User: The target is an Fe-S cluster formation protein from Cytophaga. What is its binding site like?

Expert: It consists mostly of beta strands, bordered by loops and part of a helix. The structures and binding effects discussed here are all computed, and would need experiments to confirm them.

User: The target sequence is: MPAFHQSILPLSITQLALNQIAFIKATKNIPEGYGLRVGVRGSGCSGTSFVLGFDQKKDGDNEYLVEGLPVYIEKKHVLYVAGVELDYEDSEEVTGFIFNTDAPA

The starting minibinder is: MSELERIARAAVREVVEDGEYRDWAFVVVQMRLRDGDRDYPIHNIEIFRLSADEWEATVRFRDGNIVVRAVFRIRKDGSLELLEFEERRLSQ

Binder Leu90, in a loop, rests against target Glu92 and Glu93. What happens to binding with lysine in place of Leu90?

Expert: It likely stays put, so the starting design remains the current lead. Lysine forms a salt bridge with target Glu93 but leaves Glu92, perhaps an even trade.

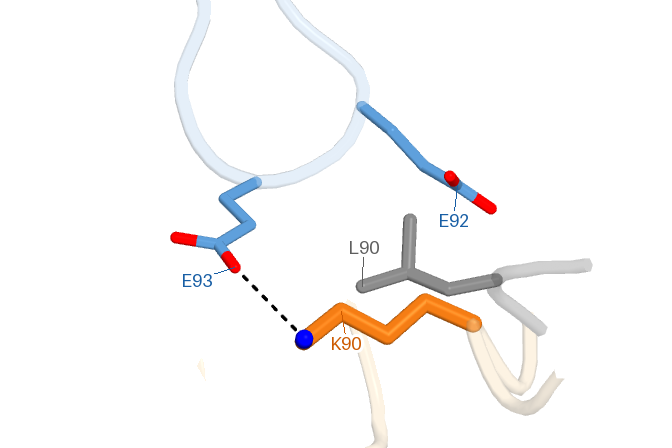
Lysine in place of Leu90 near target Glu92 and Glu93, with the old side chain gray, the new one orange and target residues blue. In every panel, a dashed line is a polar contact in that particular model; some don't hold up in repeat predictions, and the text doesn't count them.

User: Binder loop residue Trp24 touches target Arg37, Val51, Leu52 and Gly53. How does phenylalanine in its place look?

Expert: Unremarkable, with predicted binding unchanged. The smaller ring meets target Arg37, Gly53 and Asp55, and binder Gln30 gains a backbone hydrogen bond to target Ser49. Either aromatic seems adequate, and tryptophan stays.

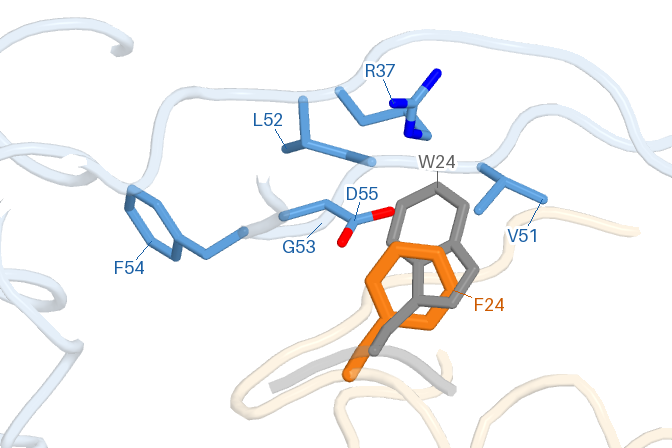
Phenylalanine in place of Trp24, with target Arg37 and Val51 through Asp55.

User: Does asparagine in place of Leu90, beside those two target glutamates, cost us anything?

Expert: No cost; modelled binding holds, and leucine stays. Asparagine only grazes target Glu93, suggesting that leucine's contacts contribute little.

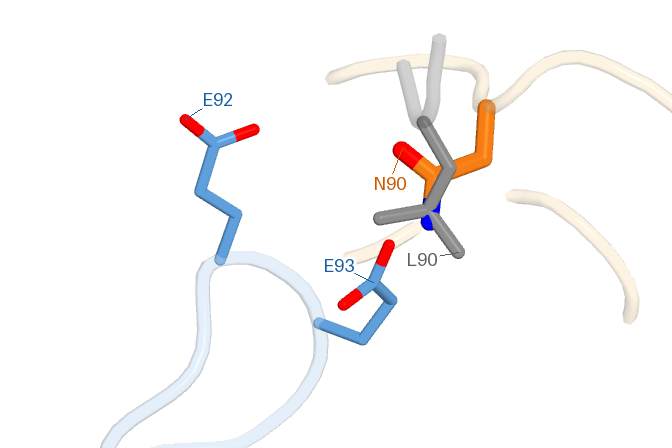
Asparagine in place of Leu90, beside target Glu92 and Glu93.

User: Binder Asp18 makes a salt bridge from a loop to target Arg41. What happens with glutamine in its place?

Expert: Binding likely stays level, so the current lead stands. Glutamine still touches Arg41 without pairing charges, so that bridge appears dispensable.

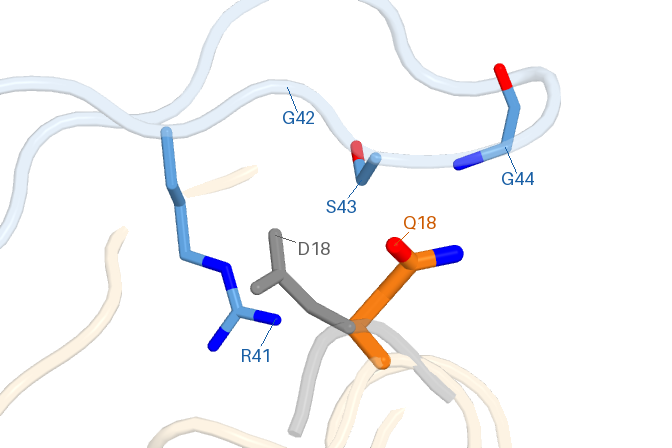
Glutamine in place of Asp18, with target Arg41 through Gly44.

User: Phe48, on the binder's second strand, lies against target Lys28. How does aspartate in place of Phe48 look?

Expert: Promising: predicted binding improves, and this design becomes the current lead. Aspartate keeps the contact and adds a salt bridge to Lys28. A carboxylate probably suits lysine's positive tip better than a hydrophobic ring does.

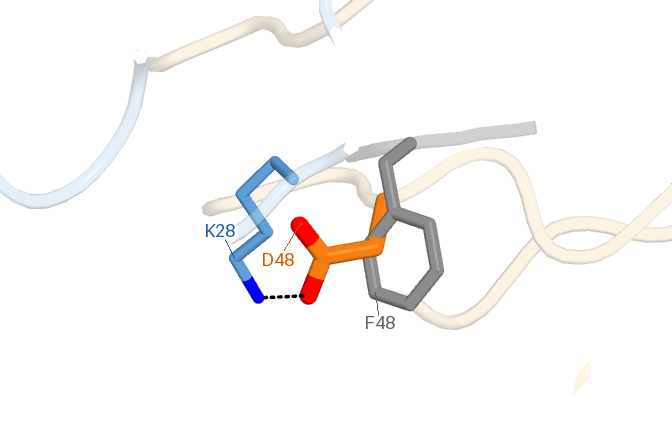
Aspartate in place of Phe48, next to target Lys28.

User: Arg88, on the binder's fifth strand, hydrogen-bonds to the backbone of target Glu92. Does lysine in its place cost any binding?

Expert: No, binding is expected to hold. The shorter lysine loses the bond and hardly reaches Glu92, so that bond probably matters little. Arginine stays.

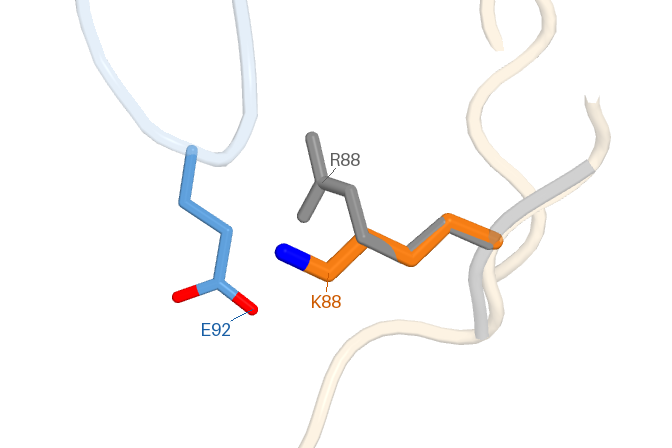
Lysine in place of Arg88, near target Glu92.

User: Asn44, on the binder's second strand, touches target Gly96 and Phe97 and hydrogen-bonds to the latter's backbone. What happens with phenylalanine in place of Asn44?

Expert: Binding likely goes down, so the mutation is dropped. The ring meets target Thr95 and Gly96, and binder Arg62 gains contact with target Glu93, but the hydrogen bond disappears. The target backbone here probably prefers a small polar partner.

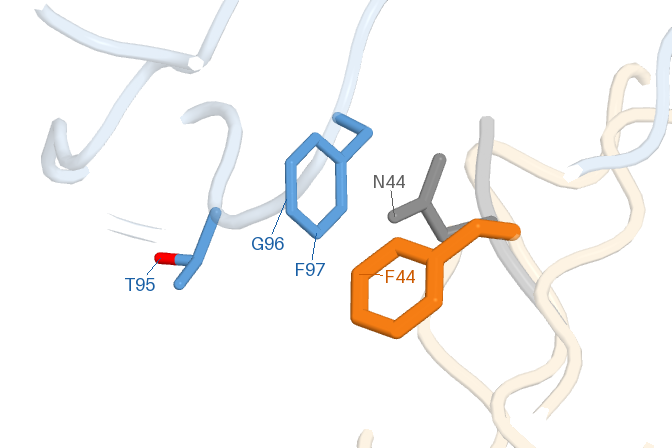
Phenylalanine in place of Asn44, with target Thr95, Gly96 and Phe97.

User: Val27, on the binder's first strand, only brushes target Val51, Leu52 and Gly53. How does alanine in its place look?

Expert: Computed binding is about the same, so valine stays. Alanine skims target Leu52 and Gly53. Binder Val29 picks up target Val51 while binder Asp18 and Trp24 shed some contacts, shifts that may offset each other.

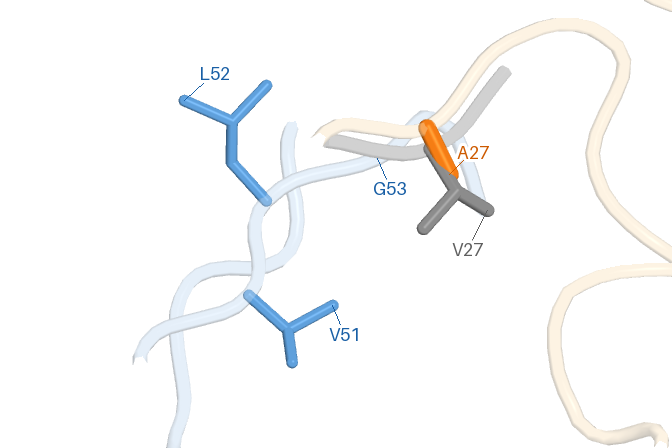
Alanine in place of Val27, alongside target Val51, Leu52 and Gly53.

User: In the current lead, Leu90 touches target Glu93. Is there a cost to methionine in its place?

Expert: None is predicted, nor a gain, so leucine remains. Methionine touches the same glutamate. With lysine and asparagine also neutral, this position looks tolerant.

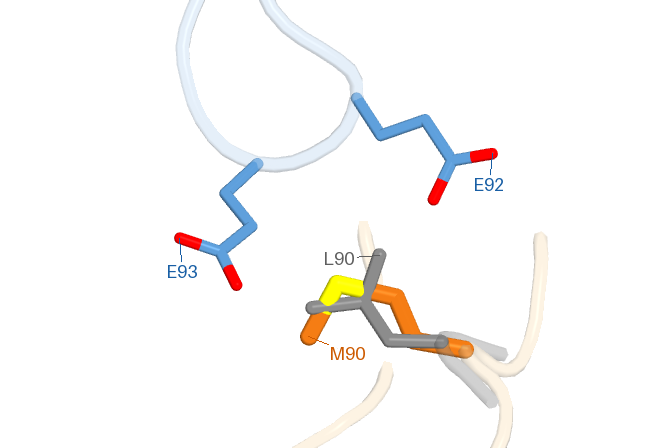
Methionine in place of Leu90, near target Glu92 and Glu93.

User: Binder loop residue Ala25 contacts target Tyr34 and Phe54, sharing a backbone hydrogen bond with Phe54. What happens with proline in place of Ala25?

Expert: Binding likely goes up, and proline joins Asp48 in the current lead. Proline has no amide hydrogen to donate, and the bond is gone, but its ring nestles against target Ile30, Pro31 and Tyr34. That nonpolar contact, perhaps with a stiffer loop, seems to outweigh the loss.

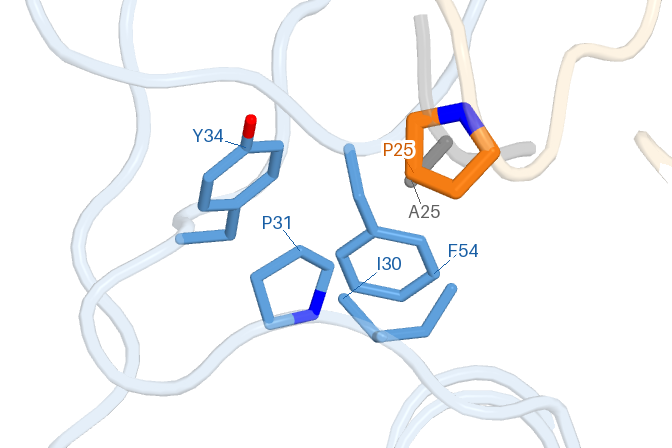
Proline in place of Ala25, with target Ile30, Pro31, Tyr34 and Phe54.

User: Gln30, on the binder's first strand, pairs backbones with target Phe50 and touches Phe99. How does alanine in its place look?

Expert: Unremarkable, with modelled binding unchanged, so glutamine stays. Alanine keeps both interactions, and binder Val67 now meets target Glu93. The backbone probably does most of the work here.

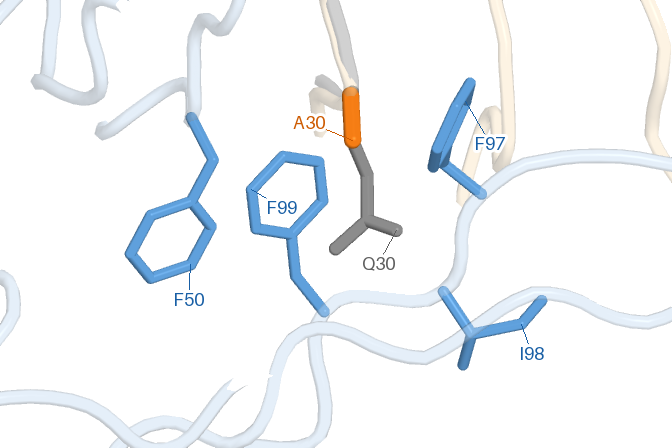
Alanine in place of Gln30, with target Phe50 and Phe97 through Phe99.

User: On the same strand, binder Phe26 touches target Ile24, Lys28 and Phe54, pairing backbones with Phe54. Does tryptophan in place of Phe26 cost us anything?

Expert: No, it gains predicted binding and is carried into the current lead. Tryptophan keeps the backbone bond and the contacts with target Ile24 and Phe54, leaves Lys28, and reaches Leu52, Gly53 and Phe97. Binder Val28 stops leaning on target Leu52 and Phe97, so the larger ring may take over that hydrophobic patch and fill it better.

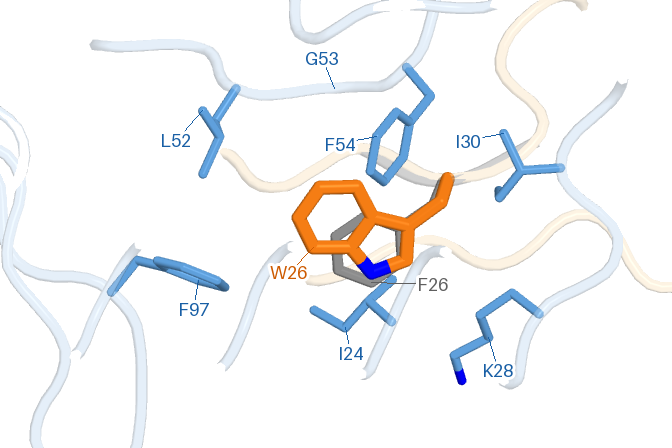
Tryptophan in place of Phe26, among target Ile24, Lys28, Leu52, Phe54 and Phe97.

User: Glu3, in the binder's first helix, has no lasting contact with the target. What happens with leucine in its place?

Expert: Binding likely falls, so glutamate stays. Leucine makes no lasting contact either. Binder Glu14 gains a salt bridge to target Arg41, and binder Tyr21 meets target Arg41 and Val51, while binder Val29 and Asn44 lose touch with target Arg41 and Gly96, respectively. These shifts don't clearly explain the decline.

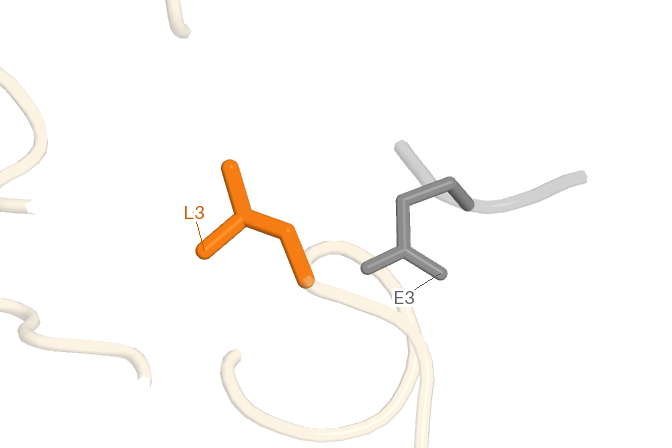
Leucine in place of Glu3, with the old binder laid onto the new pose and no target residue close enough to draw.

User: How does threonine in place of Gln30 look, where the binder meets target Phe50 and Phe99?

Expert: Predicted binding is level, and the current lead stands. Threonine keeps those interactions and adds hydrogen bonds with target Ser49 and the Phe50 backbone, while binder His43 bonds to the backbone of target Thr95. The new bonds may merely replace ones to water.

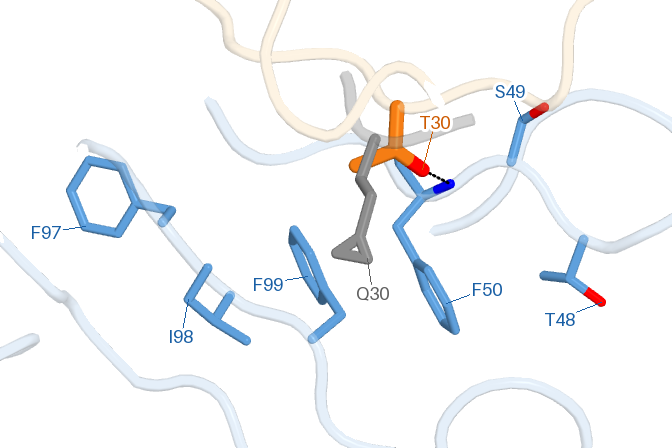
Threonine in place of Gln30, near target Ser49, Phe50 and Phe99.

User: Arg62, on the binder's third strand, forms a salt bridge with target Glu93. Does glutamate in its place cost anything?

Expert: No; computed binding holds, and arginine stays. The bridge is lost and glutamate scarcely meets Glu93. Surrounding water may soften the charge reversal.

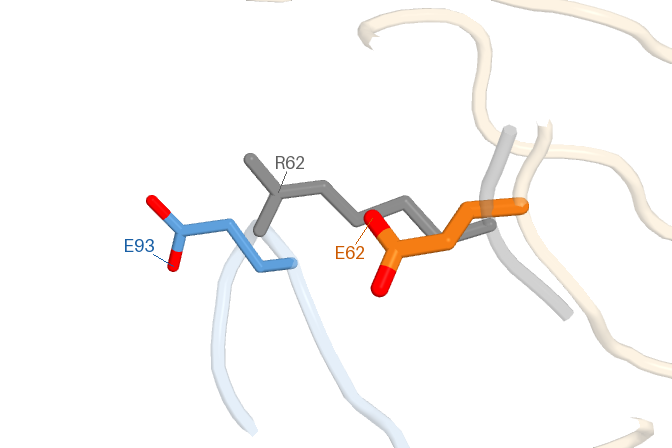
Glutamate in place of Arg62, near target Glu93.

User: Pro41, on the binder's second strand, makes no consistent target contact. What happens with glutamate in its place?

Expert: Binding likely stays put, so proline remains. Binder Gln30 gains side contact with target Phe50, but glutamate itself finds no steady partner, which may explain the indifference.

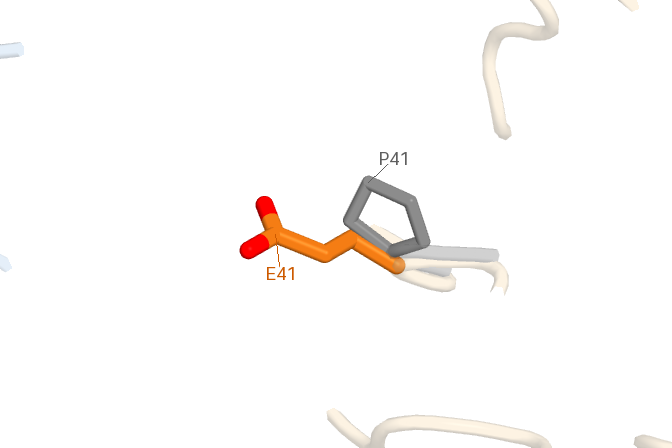
Glutamate in place of Pro41, with no target residue near enough to show.

User: Which design comes out best overall?

Expert: The one with proline in place of Ala25, tryptophan in place of Phe26 and aspartate in place of Phe48. It is predicted to bind far better than the start, with a confidently modelled interface.

Its sequence is: MSELERIARAAVREVVEDGEYRDWPWVVVQMRLRDGDRDYPIHNIEIDRLSADEWEATVRFRDGNIVVRAVFRIRKDGSLELLEFEERRLSQ

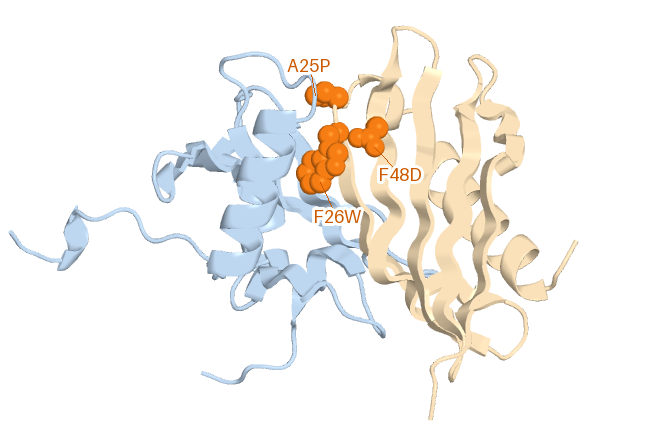
The final complex, target pale blue and binder pale orange, with binder Pro25, Trp26 and Asp48 as orange spheres.

User: So what does this target want from a binder?

Expert: The predictions favor a strand that pairs with the target's own, with binder positions 26, 28 and 30 bonding to the backbones of target Phe54, Leu52 and Phe50. They favor a large aromatic at binder position 26 for the hydrophobic patch around target Leu52 and Phe97, with proline just before it, against target Ile30, Pro31 and Tyr34. Either tested aromatic serves at binder position 24.

On the binder's second strand, they favor an acid at 48 facing target Lys28, and a small hydrogen-bonding side chain at 44 for the backbone of target Phe97. They argue against a bulky ring at 44 and, for unclear reasons, leucine at binder position 3. The side-chain changes tried at binder positions 18, 27, 30, 41, 62, 88 and 90 barely move predicted binding, so an added salt bridge or hydrogen bond is no guarantee of a gain.